Interviewer: What surface of the target does the binder cover?

Designer: The target is a class IV aminotransferase from an unclassified Microbacterium, possibly just one domain of it. The binder covers an exposed strand and the helix beside it, pairing its own first strand with the former and resting its helix on the latter. All structures here are computer models, and every binding outcome is a prediction drawn from them.

Interviewer: The target sequence is: LDRWRTAVRRAAAAVSRAGVLRDGEIASIKFAMTRGDELDHAGPTGWVLGFAGADPSAVRAAGVAAVVLDRGYRHDVMHTAPWLLQGAKSLAYAVNQAALREAARRGADDVVFVSADGFVLEGPRSTLIARIDDTLVTPPPEFGVLPGTTQGDVFAGLADRRTAIVPVTREDLRRADALWLCSSTRGAVPVRALDGAALAIDHELTARMNAVLDARED

The starting binder, a 69-residue minibinder, is: MRLEIDIFISSKGRTVVIVQLFSDDRPKRPLETVYLDFNLGGDGVDDKIDRMVDEIFANAERMLAEYAN

Computed backbone of the complex, before any changes:
Amino acid sequence: LDRWRTAVRRAAAAVSRAGVLRDGEIASIKFAMTRGDELDHAGPTGWVLGFAGADPSAVRAAGVAAVVLDRGYRHDVMHTAPWLLQGAKSLAYAVNQAALREAARRGADDVVFVSADGFVLEGPRSTLIARIDDTLVTPPPEFGVLPGTTQGDVFAGLADRRTAIVPVTREDLRRADALWLCSSTRGAVPVRALDGAALAIDHELTARMNAVLDARED
Amino acid sequence: MRLEIDIFISSKGRTVVIVQLFSDDRPKRPLETVYLDFNLGGDGVDDKIDRMVDEIFANAERMLAEYAN
């Protein structure tokens, strides 16, 4: 591991020197390590042409494949059985990790939770936004989802678009024109596939969402 | 198991790192993916890189230990 630390440090330092990257360029550096082999695919693999002024995040451009998993509660569980949330805090964390492992077993990157009665909730680490027809929608906080400050900033920053906080069903996911998973760590990440079915990525709207989010970091 | 580290560095120092662990049984399906965000711009670039490297390999070591069973 010490050689890998040194290789990563040297590559990052070389790329960060003044004059190496021109405005708008993004360096892409990839390392791969296998069991019993310390030298596989070390060092920079090449330059990646970036968007002018765009976040260098590969996941925002390529999107994630997500699977739908049953959260195991009705959408109104906070109202009908509030005592379950007190006992489930540590289990909720464990459930989120188990859900991400299940997604990986299925060849996916992320999860969209739905309630036992068919309403979309949230991801393990993100808030869902869907574009249905010409409206951006997100599930209401009454479904026990954490209020998404990142999602809220996206809606506020897209004043020219119709937005709504409304119930979203599993059927609505199937007919959505585009989906995003939003978090403070990744911003707005498009979903390129849901349960193996391809979804179109709205690159223009994704870029607008992330421009709104990146501007507030200043 | 196979560990991949992808680092994307912009001209202004905004840096995204993706750390992924893959099993030998499913070489295209990660067991875990971690996204890290850093700013290497401005003063103290060497110290910022050192902290980035430390965090990358802290996550890599944690993942290798967690999924070793």

What does the first candidate, I7A+S10V, do?

Designer: Both positions lie on the binder's first strand. I7 makes a backbone hydrogen bond with target I29, while S10 only grazes target L21, E25 and I26. The candidate underperforms in silico, with no reliable placement on the target. Alanine favors strands less than isoleucine does, which may loosen the pairing, but S10V could also contribute.

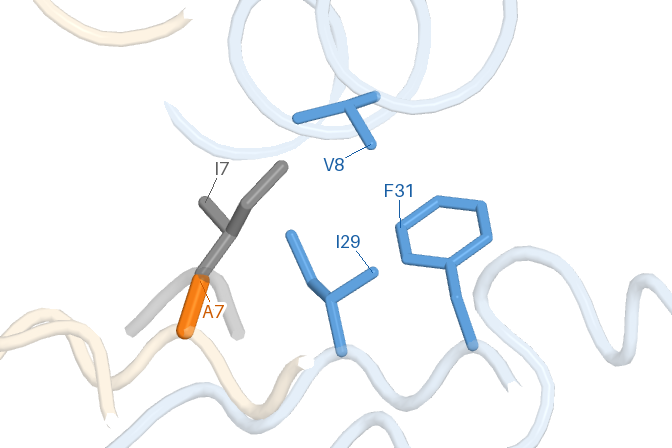
I7A near target V8, I29 and F31, with the old side chain gray, the new one orange and target residues blue. Dashes in these pictures mark polar contacts in a single prediction; some don't hold up in repeat predictions, and the text doesn't count them.

Interviewer: What about D6W+I49K?

Designer: Binder D6 lies against target K30, and I49, on the binder's helix, against target R9, A12 and A13. The predicted effect is strongly negative, and the binder finds no dependable pose. Tryptophan removes a negative charge beside a lysine, while the new lysine brings positive charge to an arginine and a small nonpolar patch. Either could be responsible.

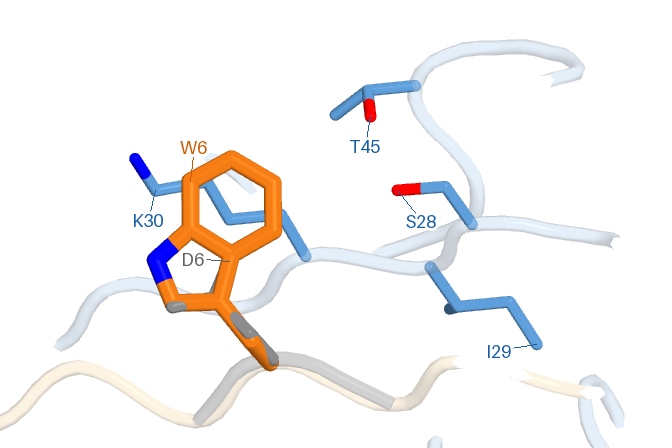
D6W beside target S28, I29, K30 and T45.

Interviewer: And V16H+Y67K?

Designer: Neither V16, on the binder's second strand, nor Y67, on its helix, touches the target consistently. The candidate is level with the starting design by the score. The pose shifts, but neither new residue finds a lasting partner, so the start remains the incumbent, the design to beat.

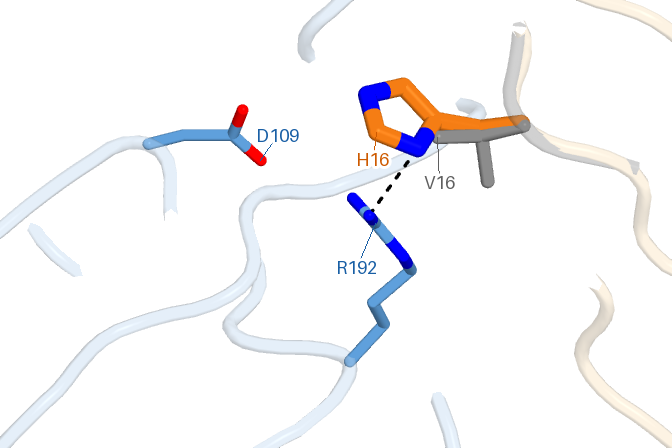
V16H with target D109 and R192.

Interviewer: How does I5P+Y35A fare?

Designer: Binder I5 shares a backbone hydrogen bond with target F31, and Y35, on the third strand, has no regular target contact. These mutations are predicted to diminish binding, leaving no trustworthy pose. Proline lacks the amide hydrogen used in strand pairing, making it a natural suspect, though losing the tyrosine might also unsettle the binder's fold.

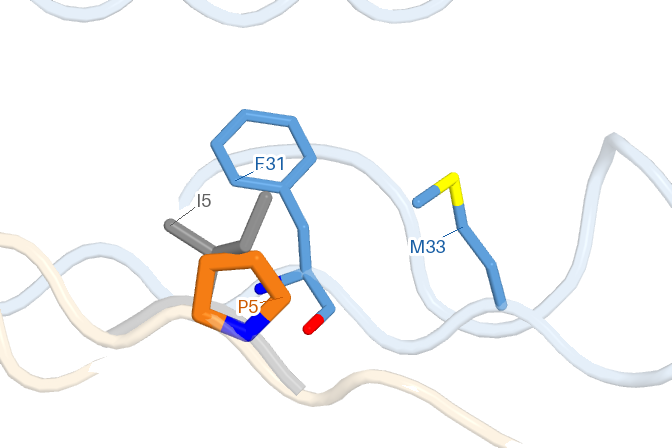
I5P next to target F31 and M33.

Interviewer: What happens with V45A+F57L?

Designer: Both are on the binder's helix. V45 brushes target S16, while F57 nestles among target L1, W4, R5 and V8. The modelled interaction gets weaker, and the binder's placement becomes uncertain. Leucine probably fills that largely hydrophobic patch less well than an aromatic ring, although V45A cannot be excluded.

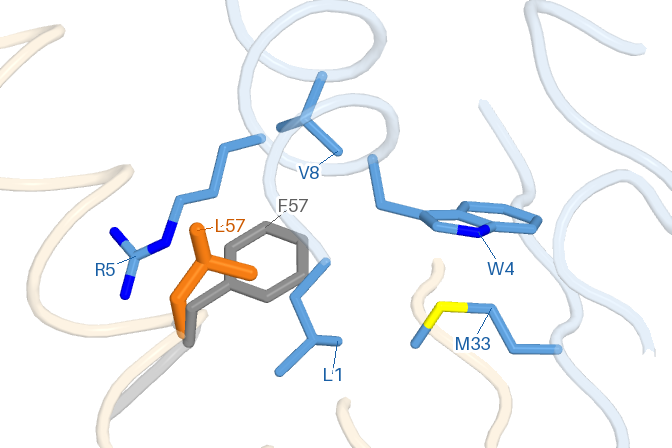
F57L among target L1, W4, R5, V8 and M33.

Interviewer: And L3V+R14Y?

Designer: Binder L3 both leans on target M33 and hydrogen bonds with its backbone. R14, on the second strand, has no stable partner on the target. This candidate outperforms the start in silico and becomes the incumbent. V3 keeps only the backbone bond, while Y14 reaches target A62, R192 and I201. Binder I5, I7 and F8 gain packing on target F31, I29 and K30 respectively, though binder E4 loses its packing on A32 and S11 its bond to G24. Valine suits strands, and tyrosine offers a broad ring without repelling R192, so both may help.

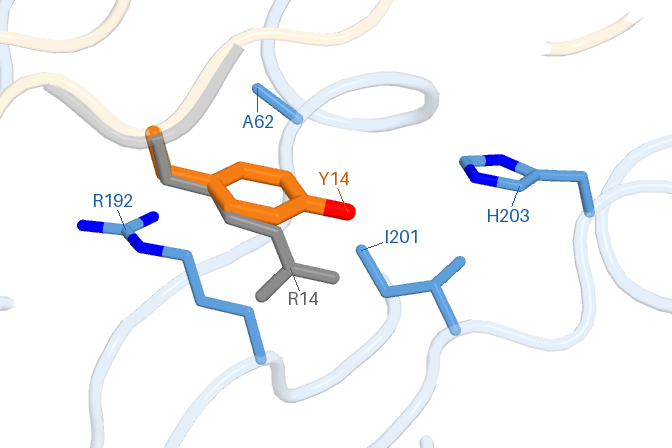
R14Y with target A62, R192, I201 and H203.

Interviewer: What does M1Q+D6E do on top of that?

Designer: Binder M1 skims target M33, T34 and R35, and D6 still sits against target K30. The modelled interaction gets stronger, so both mutations carry forward. Q1 and E6 keep the same partners, and binder F8 loses contact with K30, so the contacts offer no clear explanation. Glutamate may help by keeping the charge while fitting a strand better than aspartate.

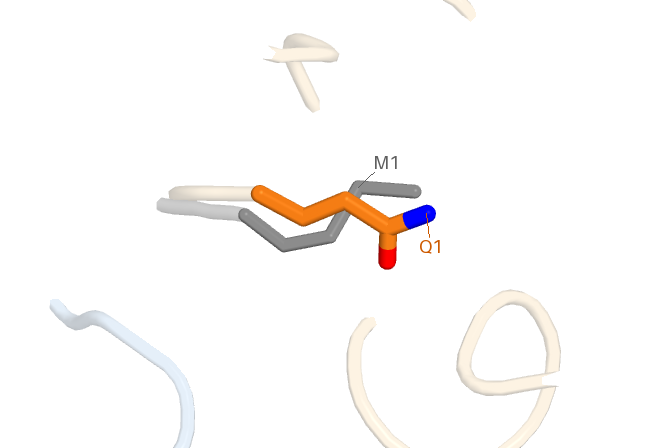
M1Q, with no target residue close enough to be drawn.

Interviewer: What about D50E alone?

Designer: D50, on the binder's helix, forms a salt bridge with target R9. The predicted effect is neutral, and the incumbent stays. E50 preserves the bridge, as one might expect of a similar acid, and binder Y35 picks up target E204 without evident benefit.

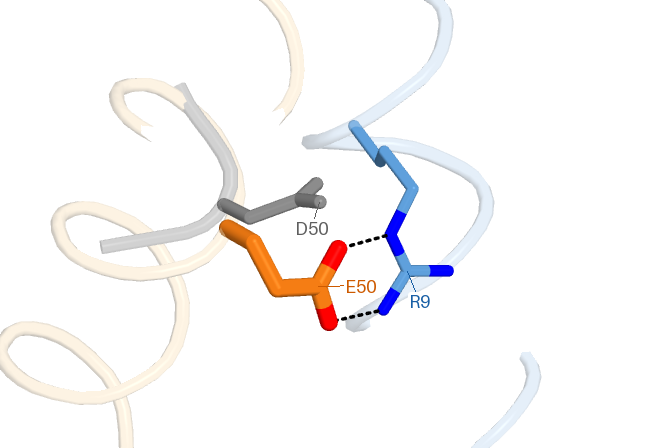
D50E facing target R9.

Interviewer: And S10T?

Designer: Binder S10 lightly touches target L21, E25, I26 and R192. The mutation is predicted to boost binding and joins the incumbent. T10 adds only a glancing contact with target A62. Elsewhere, binder Y35 meets target E204 and binder A68 meets target R35, while S11 loses its backbone bond to target E25. Threonine keeps the hydroxyl and adds a branch that may steady the strand.

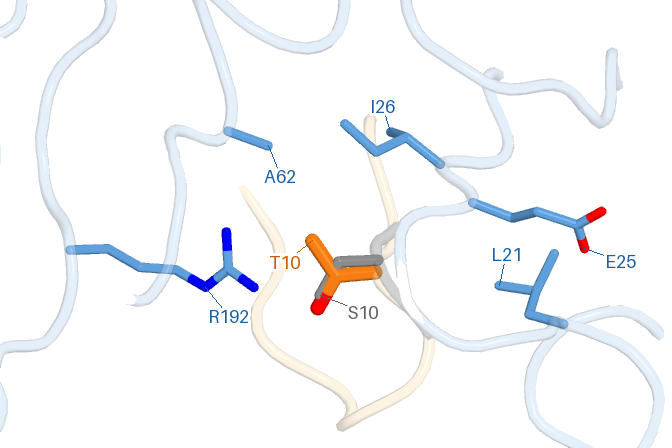
S10T near target L21, E25, I26, A62 and R192.

Interviewer: How does E4K+D50L compare?

Designer: Binder E4 now only skirts target F31 and A32, and D50 bridges to target R9. The candidate ties with the incumbent by the score and is not kept. K4 stays peripheral, and L50 lies against R9 in place of the bridge. Binder F8 regains target K30, while A60 and A68 lose target M33 and R35. Neither acid looks essential.

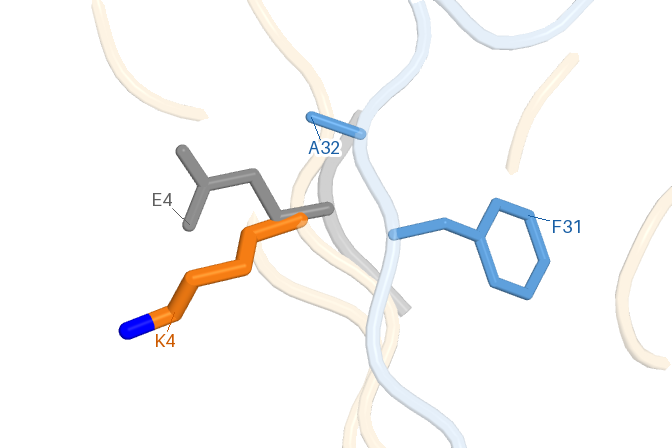
E4K beside target F31 and A32.

Interviewer: What about F8L+S11L?

Designer: Binder F8 spans target I26, S28, A58 and A61, and S11, in the following loop, rests on target L21. This pair is inferior by the score. L8 no longer reaches A61, and binder Y35 loses target E204. L11 adds target D23, and binder E6 gains a hydrogen bond to target S28. The smaller side chain at 8 may cover too little, or leucine at 11 may sit poorly beside an acid.

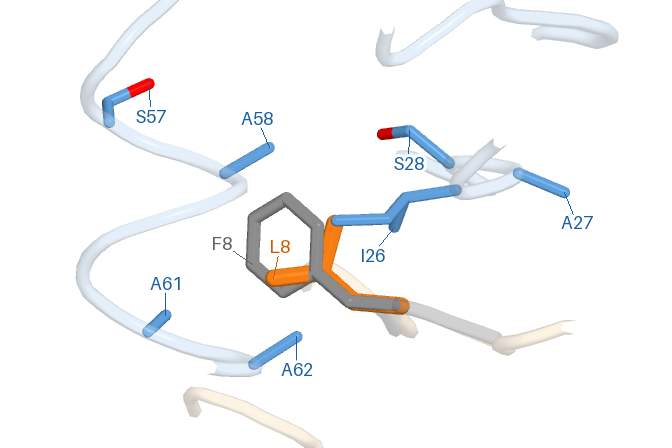
F8L with target I26, S28, A58 and A61.

Interviewer: And I5V+E61D?

Designer: Binder I5 has its backbone bond to target F31 and lies against F31 and M33. On the helix, E61 touches target L1 and forms a salt bridge with target R5. The modelled interaction is essentially unchanged, so the incumbent stands. V5 keeps F31 but loses M33, and D61 merely brushes R5 and M33. Preserved strand pairing probably matters more than the lost contacts.

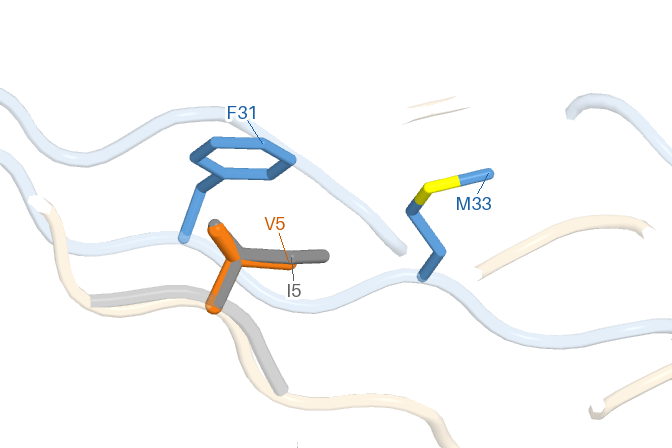
I5V next to target F31 and M33.

Interviewer: What does E4K do by itself?

Designer: Binder E4 makes only faint contact with target F31 and A32. The candidate matches the incumbent in silico and is set aside. K4 is equally marginal, and binder F8 again picks up target K30. Charge seems to matter little here.

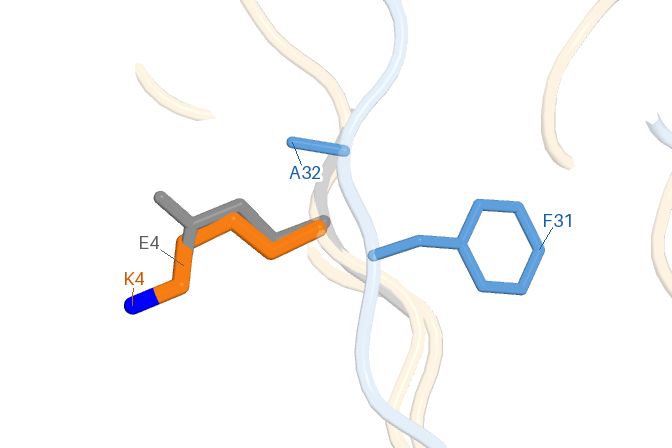
E4K near target F31 and A32.

Interviewer: And D50K?

Designer: That replaces the binder's acid bridging to target R9 with a base. Predicted binding hardly moves, and the incumbent remains. K50 scarcely touches R9, binder V53 gains target V8, and binder A68 loses target R35. With glutamate, leucine and lysine all tolerated, this bridge appears dispensable.

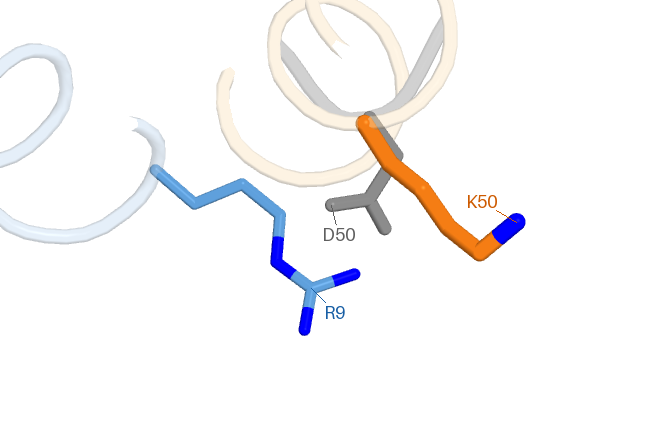
D50K with target R9.

Interviewer: What about N39D?

Designer: N39, on the binder's third strand, makes no persistent target contact. The predicted effect is negligible, and the mutation is dropped. D39 finds no partner either, which likely explains the indifference.

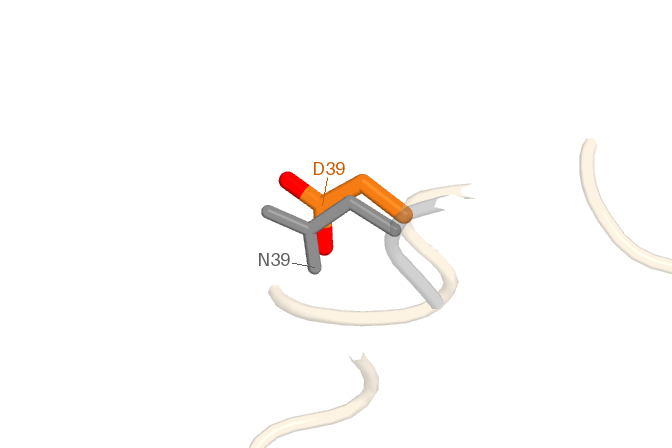
N39D, with no target residue near enough to be drawn.

Interviewer: How does T10K+D54T fare?

Designer: Binder T10 grazes target L21, E25, I26, A62 and R192, and D54, on the helix, forms a salt bridge with target R5. The candidate underperforms badly in silico. The pose shifts, K10 settles on I26, and T54 has no steady contact. Binder S11 recovers its bonds to target G24 and E25, but F8 loses target A58 and A61, and Y14 loses R192. A long cation near R192 may displace the binder, the lost bridge may matter, or both.

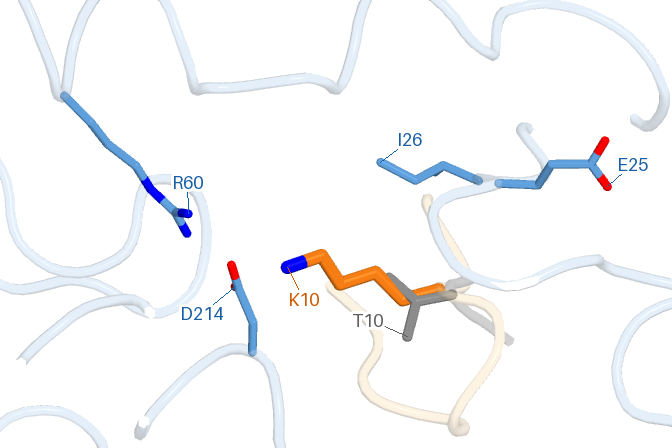
T10K with target E25, I26, R60 and D214.

Interviewer: Which design comes out on top?

Designer: The one carrying M1Q+L3V+D6E+S10T+R14Y. It is far superior to the start by the score, and its interface is modelled with confidence. Its sequence is: QRVEIEIFITSKGYTVVIVQLFSDDRPKRPLETVYLDFNLGGDGVDDKIDRMVDEIFANAERMLAEYAN

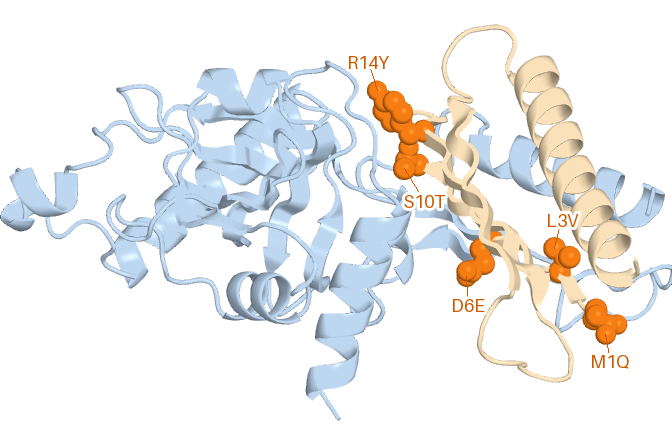
The whole final complex, with the target pale blue, the binder pale orange and side chains that differ from the start as orange spheres.

Interviewer: So what does this target want from a binder?

Designer: The predictions favor an unbroken strand whose positions 3, 5, 7 and 9 pair with the backbone of target M33, F31, I29 and A27, using branched hydrophobic residues such as valine and isoleucine. They favor an acid at binder position 6 beside target K30, threonine at 10, and aromatics at 8 and 14, over target I26 and A61 and against R192. On the binder's helix, they favor hydrophobic I49 against target A12 and A13, aromatic F57 by W4 and V8, and possibly D54 opposite R5. Many of these preferences rest on paired mutations, so individual credit is uncertain.

Binder positions 4, 39 and 50 look permissive, and the salt bridge from 61 seems optional. The changes to avoid, again judged from pairs, are proline or alanine in the pairing positions, smaller side chains at 8 and 57, tryptophan at 6, and lysine at 10 or 49.